User: Which surface of its target does this nanobody cover? The target is the C-terminal zinc-finger domain of DNA topoisomerase I from Vibrionaceae.

Target: MFIGCESYPECHYIAHMDEEQPQKQIACPACSKGNLVERKSRYGKVFHACDSYPKCDFALNTEPVEGECQECGFKLLTKKKSGLVCADRKCQAVQK

Starting nanobody: EVQLVESGGGLVQAGGSLRLFCAASGFTFSNYDMAWLRQAPGKRREWVALIDDEGDTYYADSVKDRFTISRDNAKNTVSLQMNSLKPEDTAIYFCARLDVGRVDLWGQGTQVTVSS

Here is the predicted structure of the unmutated complex.
């Protein structure tokens, strides 16, 4: 099941607020000391990385979603076209 | 054994086309972003094209609209269609596996030479 926006018209107005970079505080699942921040790669792709870099190099290509992987227990999920997926690169199991 | 093996390089006349292939083995290919990079003589290695694990593509300005990156997750391959080739495209082309923008596996490279 893909988690989408259920609160129309608030979702309508949220699209304009994304340019102001709303602050979502998602703890880094690798170090637990940092938070994930949005960054842009040199090739133009938006990604998310731990703000404790370089001490922690956790990074994620897609939107982080709080939760725990049903398969491996990793404490972060990510939203992909295939649905909600484990954010651990070694797992990437699709969640129910 | 985790590896990337490029093929399809060669000599081609300017204005011509060439298709590179990269065969991946030893890892779950569909979980990774893949890229092509190139290194011309005397120059630093530069990125050329990227395809992420969801199929979205990104190109360097110098190759945009001439090169097309694609992947086949069933065959564990990534390819680069190169059209309208210029002598400036002469380089060793490398297939790369990416971990969120960081190359963590390289192929051996395949030579592309574009004659005028």
């Amino acid at each position: 099941m893909f988690i989408g926006c259920e609160s129309y018209p608030e979702c309508h107005y949220i699209a304009h607020m994304d340019e102001e970079q709303p602050q979502k505080q998602i703890a880094c699942p690798a170090c637990s000391k940092g938070n994930l921040v949005e960054r842009k790669s040199r090739y133009g792709k938006v990604f998310h990385a731990c703000d404790s870099y370089p001490k922690c190099d956790f990074a994620l290509n897609t939107e982080p979603v709080e939760g725990e992987c049903q398969e491996c227990g990793f404490k972060l999920l990510t939203k992909k076209k295939s649905g909600l997926v484990c954010a651990d690169r070694k797992c990437q199991a699709v969640q129910k | 054994e985790v590896q990337l093996v490029e093929s399809g390089g060669g000599l081609v006349q300017a204005g011509g086309s060439l298709r590179l292939f990269c065969a991946a083995s030893g890892f779950t290919f569909s979980n990774y972003d893949m890229a092509w990079l190139r290194q011309a003589p005397g120059k630093r290695r530069e990125w050329v094209a990227l395809i992420d694990d969801e199929g979205d593509t990104y190109y360097a300005d110098s190759v945009k609209d001439r090169f097309t990156i694609s992947r086949d997750n069933a065959k564990n391959t990534v390819s680069l269609q190169m059209n309208s080739l210029k002598p400036e495209d002469t380089a060793i082309y490398f297939c790369a596996r990416l971990d969120v923008g960081r190359v963590d596996l390289w192929g051996q490279g395949t030579q592309v030479t574009v004659s005028s």

Model: It covers a surface rich in positive charge, formed by target Lys45, Lys80, Lys81 and Arg89 together with Tyr43, Phe47 and the loop from Ala59 to Asn61. Acidic binder residues pair with the basic ones, while binder Trp47 and Leu50 rest on target Tyr43. Numbering is sequential along each chain and follows no antibody scheme. All structures and outcomes here come from computation, and none is measured in a lab.

User: What does p.Tyr58Gln, in the binder's CDR2, do?

Model: Predicted affinity is lower than for the starting design. Binder Tyr58 lies against target Gly44 and Lys45, and with glutamine the nanobody cannot be placed reliably. The broad ring probably offers packing that a flexible amide cannot.

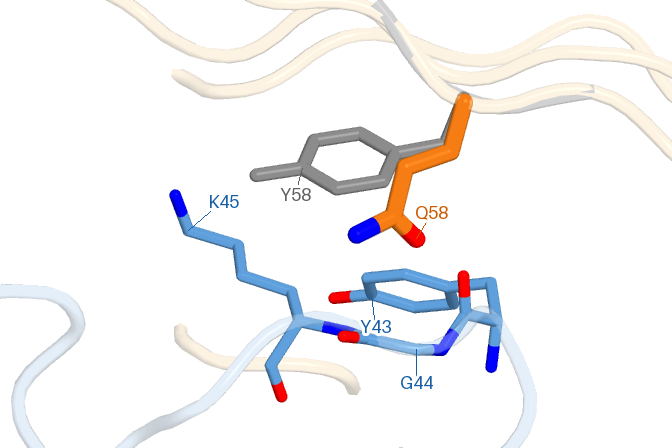
Edit p.Tyr58Gln is overlaid on the earlier pose, with the old side chain gray, the new one orange, and target Tyr43, Gly44 and Lys45 blue. These views use one predicted model apiece and draw its polar contacts as dashes; the text goes by what most predictions agree on, which may be fewer bonds.

User: And p.Tyr58Asp together with p.Val100Tyr in CDR3?

Model: This candidate also has lower predicted affinity. It gives up the same ring and enlarges binder Val100, which nestles against target Phe47, Ala59, Leu60 and Asn61. No dependable pose emerges. Crowding is plausible, but the two effects cannot be separated.

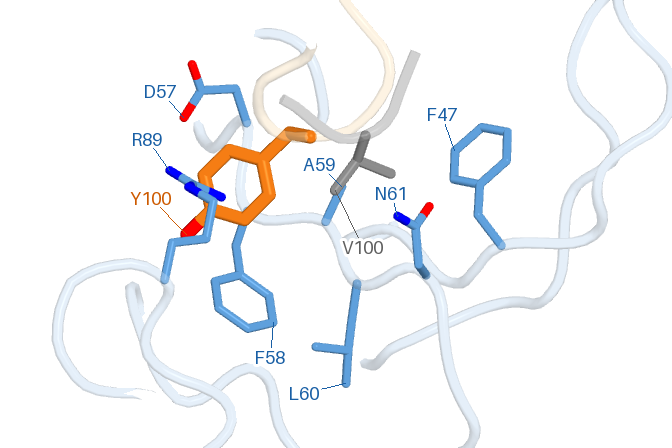
Edit p.Val100Tyr is set on the earlier pose near target Phe47, Ala59, Leu60 and Asn61.

User: What about p.Glu54Gly with p.Asp56Arg, both in CDR2?

Model: The pair lowers predicted affinity. Binder Glu54 leans on target Lys80 and Lys81 and hydrogen-bonds to the latter's backbone, while binder Asp56 forms a salt bridge with Lys81. The new contacts are uncertain, but removing two acids and adding a base likely suits these lysines poorly.

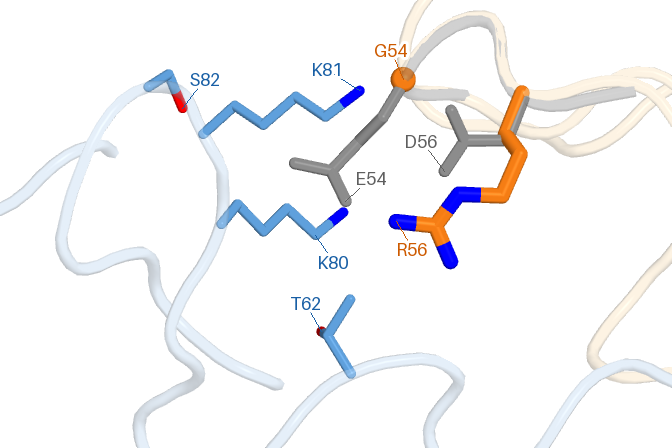
Edits p.Glu54Gly and p.Asp56Arg appear on the earlier pose with target Lys80 and Lys81.

User: How does p.Asp56Pro fare alone?

Model: Predicted affinity is about the same, so the starting design stays. Proline loses the salt bridge to target Lys81 and finds no lasting partner. The pose shifts, however, and binder Asp33 pairs with target Lys45, which may compensate.

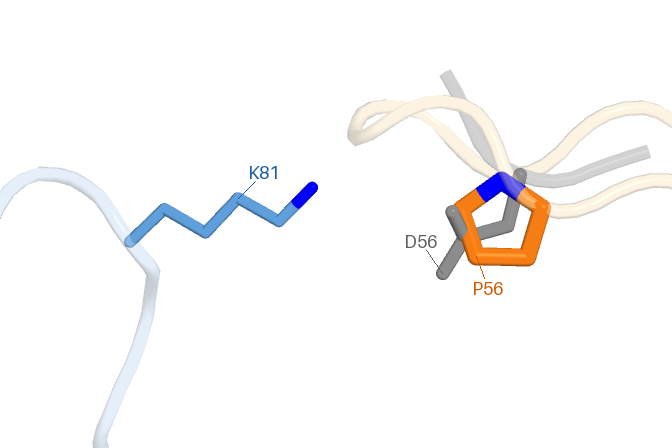
Edit p.Asp56Pro is shown with target Lys81.

User: And p.Asp33Glu, in CDR1?

Model: It leaves predicted affinity essentially unchanged and is not kept. Binder Asp33 hydrogen-bonds to target Asn61, and the longer glutamate does likewise in a shifted pose.

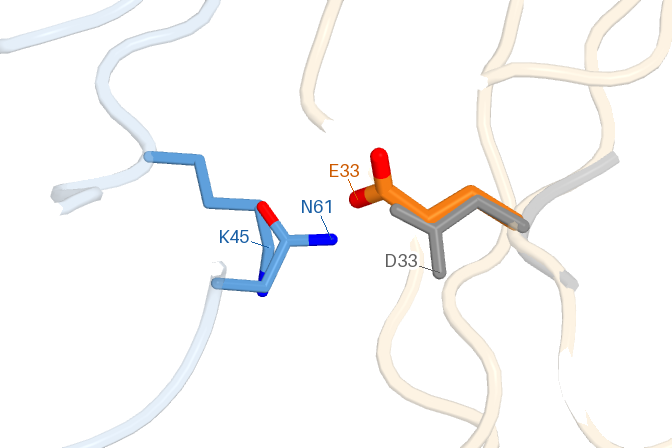
Target Lys45 and Asn61 accompany p.Asp33Glu.

User: What of p.Asp33Lys at the same position?

Model: Predicted affinity is far lower. Where aspartate bonds to target Asn61, lysine yields no trustworthy pose. A long, positive side chain here may be repelled by nearby target Lys45.

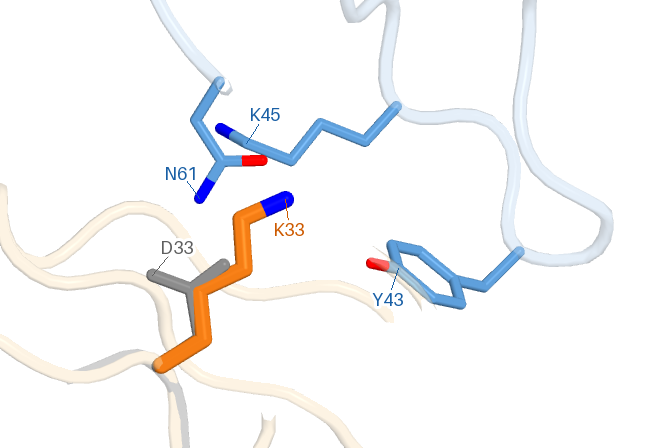
Edit p.Asp33Lys is laid onto the earlier pose beside target Tyr43, Lys45 and Asn61.

User: What happens with p.Glu54Thr?

Model: Predicted affinity comes out lower. The binder's placement becomes uncertain, but a short, neutral threonine presumably cannot match glutamate's reach and charge alongside target Lys80 and Lys81.

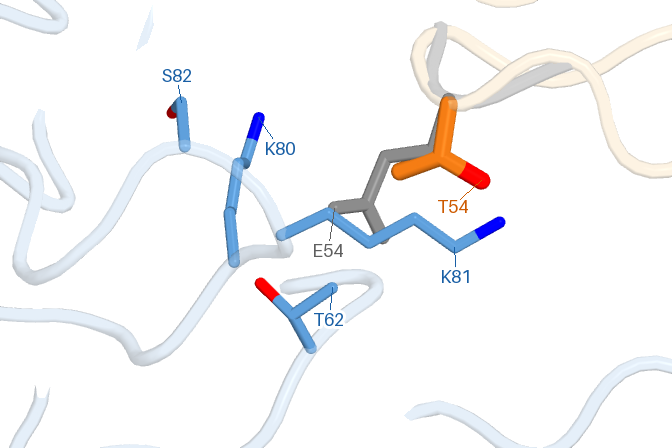
Edit p.Glu54Thr sits on the earlier pose with target Lys80 and Lys81.

User: And p.Asn31Gln, in CDR1?

Model: There is little change in predicted affinity, and the edit is dropped. Binder Asn31 only grazes target Arg89 and Gln92. In a shifted pose, Gln31 hydrogen-bonds through its backbone to the former and rests on the latter, while binder Asp52 settles against target Lys45. These added contacts bring no evident benefit.

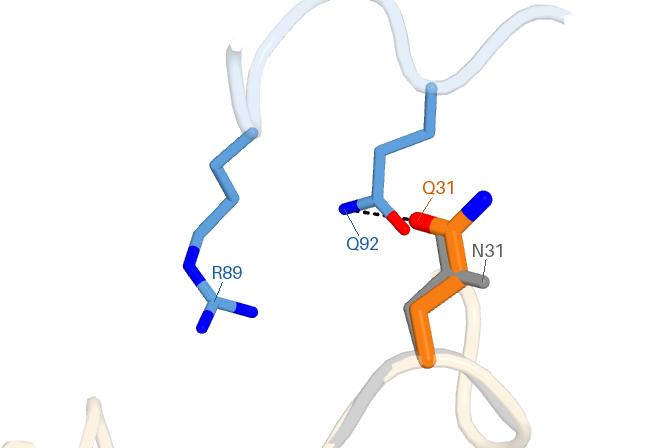
Edit p.Asn31Gln is shown with target Arg89 and Gln92, the old binder laid onto the new pose.

User: What about p.Asp53Lys in CDR2 with p.Asp99Gly in CDR3?

Model: Together they give much lower predicted affinity. Binder Asp53 forms a salt bridge with target Lys80, as binder Asp99 does with target Arg89. The candidate removes both acids and has no reliable pose. Repulsion from target Lys80 is a reasonable suspect, though neither edit is isolated.

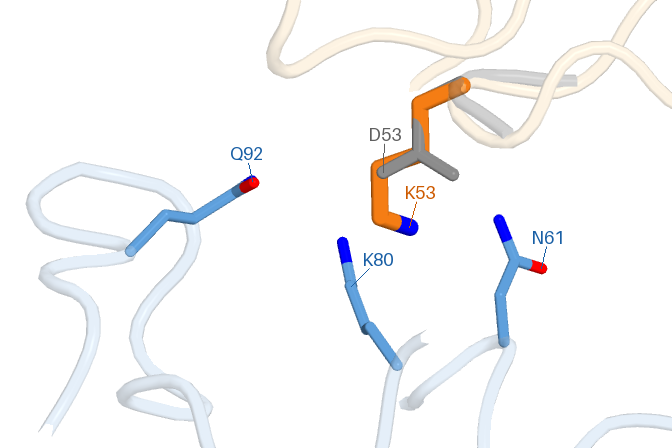
Edit p.Asp53Lys is overlaid on the earlier pose near target Asn61, Lys80 and Gln92.

User: How does p.Asp52Tyr, in CDR2, turn out?

Model: Predicted affinity is far lower, leaving the starting design as the best design so far. Binder Asp52 forms a salt bridge with target Lys45, which tyrosine cannot do. With no convincing pose to inspect, lost charge and added bulk are both possible causes.

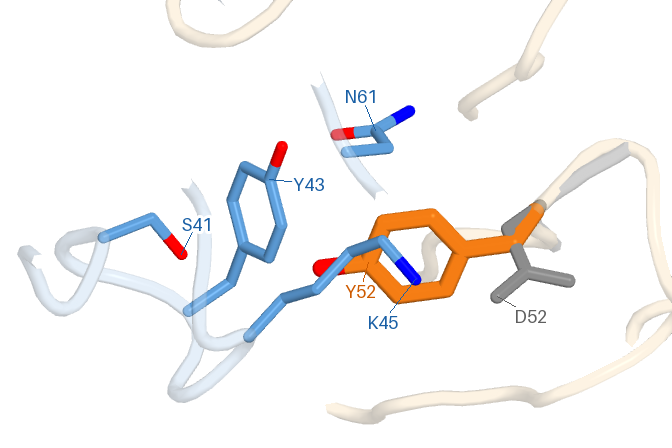
Edit p.Asp52Tyr appears on the earlier pose among target Ser41, Tyr43, Lys45 and Asn61.

User: And p.Asp99Trp?

Model: Predicted affinity is higher, making this candidate the best design so far. Aspartate touches and pairs with target Arg89, whereas tryptophan lies against both Arg89 and target Gln92. As the pose shifts, binder Asp104 takes over the salt bridge, although binder Arg97 brings a like charge near that arginine. Binder Asp52 also gains packing against target Lys45, and binder Val100 leaves target Asn61. The gain may come from adding a broad ring while the target's charge still has a partner.

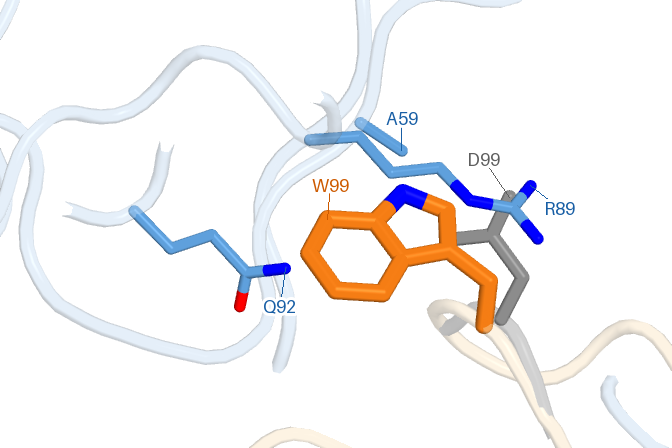
Edit p.Asp99Trp is shown with target Ala59, Arg89 and Gln92, the old binder laid onto the new pose.

User: Building on that, what do p.Gly101Ser and p.Arg102Leu do in CDR3?

Model: They give higher predicted affinity, and both are carried forward. Binder Gly101 only brushes target His12 and Tyr43, while Ser101 sits against target Phe47 in a shifted pose. Binder Arg102 lies against target Tyr13 and forms a salt bridge with target Asp57, while Leu102 scarcely reaches target Tyr53. The serine's packing may outweigh the lost bridge, but neither edit can be credited alone.

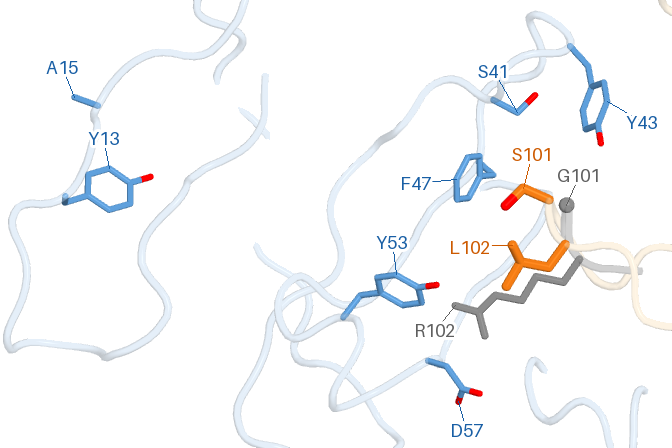
Edits p.Gly101Ser and p.Arg102Leu are drawn with target Tyr13, Tyr43, Phe47, Tyr53 and Asp57.

User: What about p.Asp104Gln, also in CDR3?

Model: Lower predicted affinity results, so aspartate stays. Its salt bridge with target Arg89 dwindles to a glancing touch with neutral glutamine. The pose moves, parting binder Asp56 from target Lys81, binder Ser101 from target Phe47, and binder Arg97 from target Arg89. The bridge probably helps hold the wider arrangement.

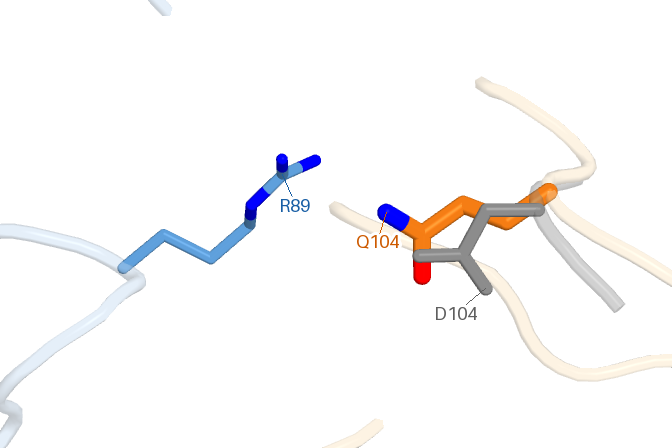
Edit p.Asp104Gln is shown with target Arg89, the old binder laid onto the new pose.

User: And p.Asp33Ser?

Model: Predicted affinity holds roughly steady, and the edit is not adopted. Serine preserves the hydrogen bond to target Asn61, which binder Val100 now touches again. Given the glutamate and lysine results, this position seems to need a hydrogen-bonding group without positive charge.

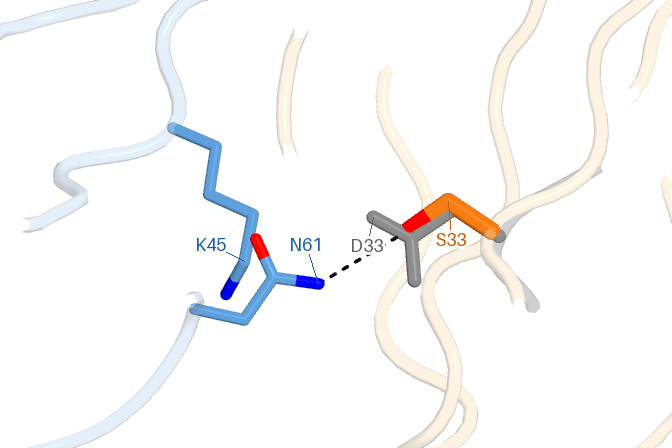
Edit p.Asp33Ser appears beside target Lys45 and Asn61.

User: What does p.Tyr32Trp do in CDR1?

Model: It makes predicted affinity far lower and is discarded. Binder Tyr32 hardly meets target Arg89, whereas tryptophan presses against it. In the shifted pose, binder Trp99 gains a hydrogen bond to the backbone of target Ala59, and binder Arg97 moves away from target Arg89. However, binder Tyr58 comes off target Gly44, and binder Leu98 off target Tyr43. Those losses may matter, but the contacts do not readily explain so large a drop.

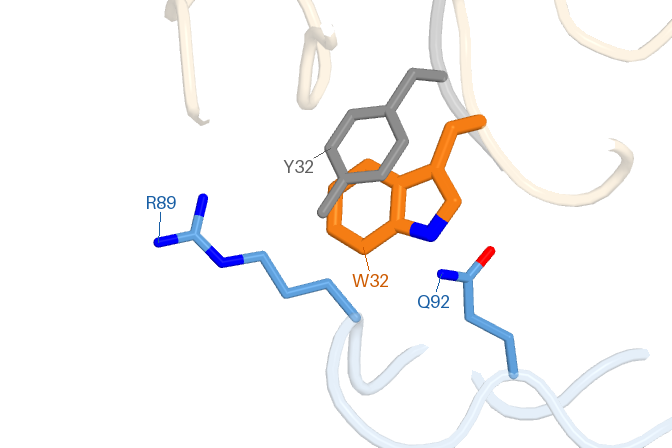
Target Arg89 and Gln92 are drawn with p.Tyr32Trp.

User: How about p.Leu102Ser?

Model: With higher predicted affinity, this becomes the best design so far. Leucine only skims target Tyr53, serine has no consistent target contact, and binder Trp99 loses its packing against target Gln92. The contacts do not explain the gain, though a small polar residue may suit a position with little to touch.

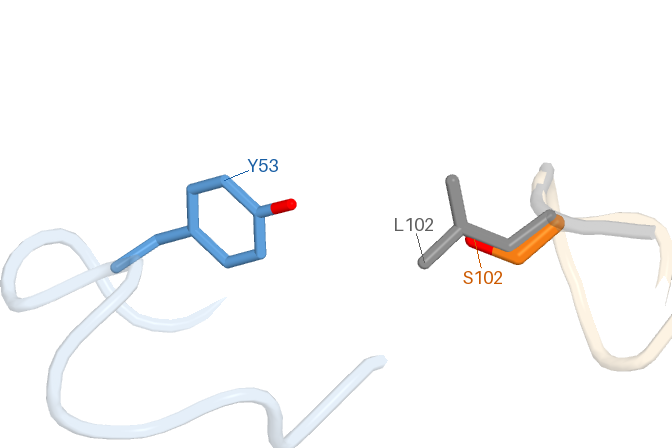
Edit p.Leu102Ser is shown with target Tyr53.

User: And p.Leu50Tyr, in the framework?

Model: Predicted affinity is higher, and the edit is kept. Binder Leu50 rests on target Tyr43, and tyrosine retains that contact while also reaching target Lys45. Its ring plausibly spans the target's aromatic ring and the lysine's hydrocarbon stem.

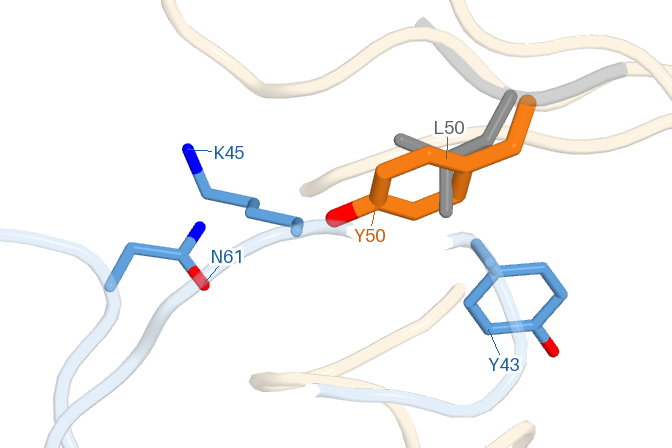
Edit p.Leu50Tyr appears with target Tyr43, Lys45 and Asn61.

User: What does p.Tyr50Pro do there?

Model: This candidate's predicted affinity is lower, so tyrosine remains. Proline still touches target Tyr43 but misses Lys45. Binder Ser101 gains packing and a hydrogen bond with target Tyr43, evidently without making up the difference. Since leucine also misses the lysine, reach seems to be tyrosine's advantage, and proline may additionally strain the framework.

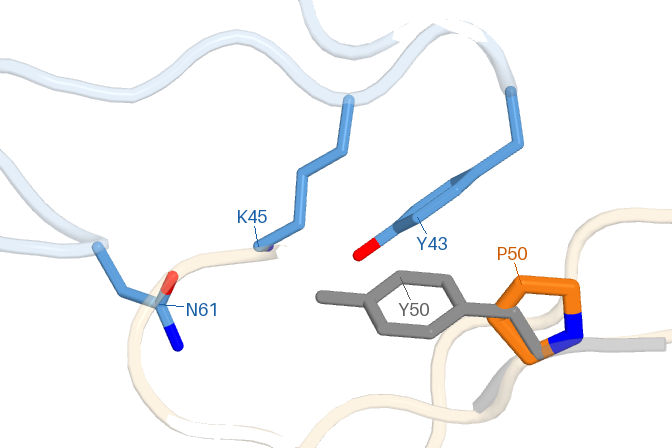
Edit p.Tyr50Pro is drawn with target Tyr43, Lys45 and Asn61.

User: Which design is best overall?

Model: It is the one carrying p.Leu50Tyr, p.Asp99Trp, p.Gly101Ser and p.Arg102Ser relative to the start. Its predicted affinity is far higher than the starting design's, and its interface is modelled with confidence.

Final nanobody: EVQLVESGGGLVQAGGSLRLFCAASGFTFSNYDMAWLRQAPGKRREWVAYIDDEGDTYYADSVKDRFTISRDNAKNTVSLQMNSLKPEDTAIYFCARLWVSSVDLWGQGTQVTVSS

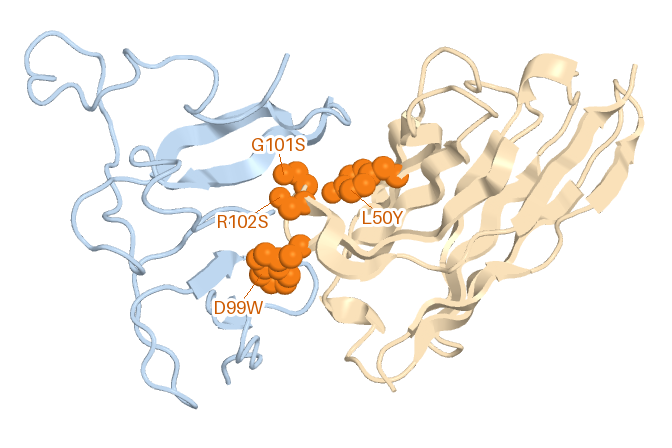
The whole final complex shows the target in pale blue and the binder in pale orange, with side chains that differ from the start as orange spheres.

User: What does this target want from a binder?

Model: The predictions favor acids facing its basic residues: binder Asp52 at target Lys45, binder Asp53 and Glu54 at target Lys80 and Lys81, and binder Asp104 at target Arg89. They also favor aromatic packing, with binder Tyr50 and Tyr58 over target Tyr43 to Lys45, and binder Trp99 against target Arg89. Binder Trp47, Leu98 and Val100 add nonpolar contact around target Tyr43 and Phe47, although, like binder Asp53, none is tested alone.

Binder position 33 accepts aspartate, glutamate or serine as a partner for target Asn61. The acid at 56 appears dispensable, and serine is preferred over leucine at 102.

The predictions disfavor candidates that put positive charge near the target's lysines, remove the acid at binder position 52, 54 or 104, lose the ring at 50 or 58, or enlarge position 32 to tryptophan.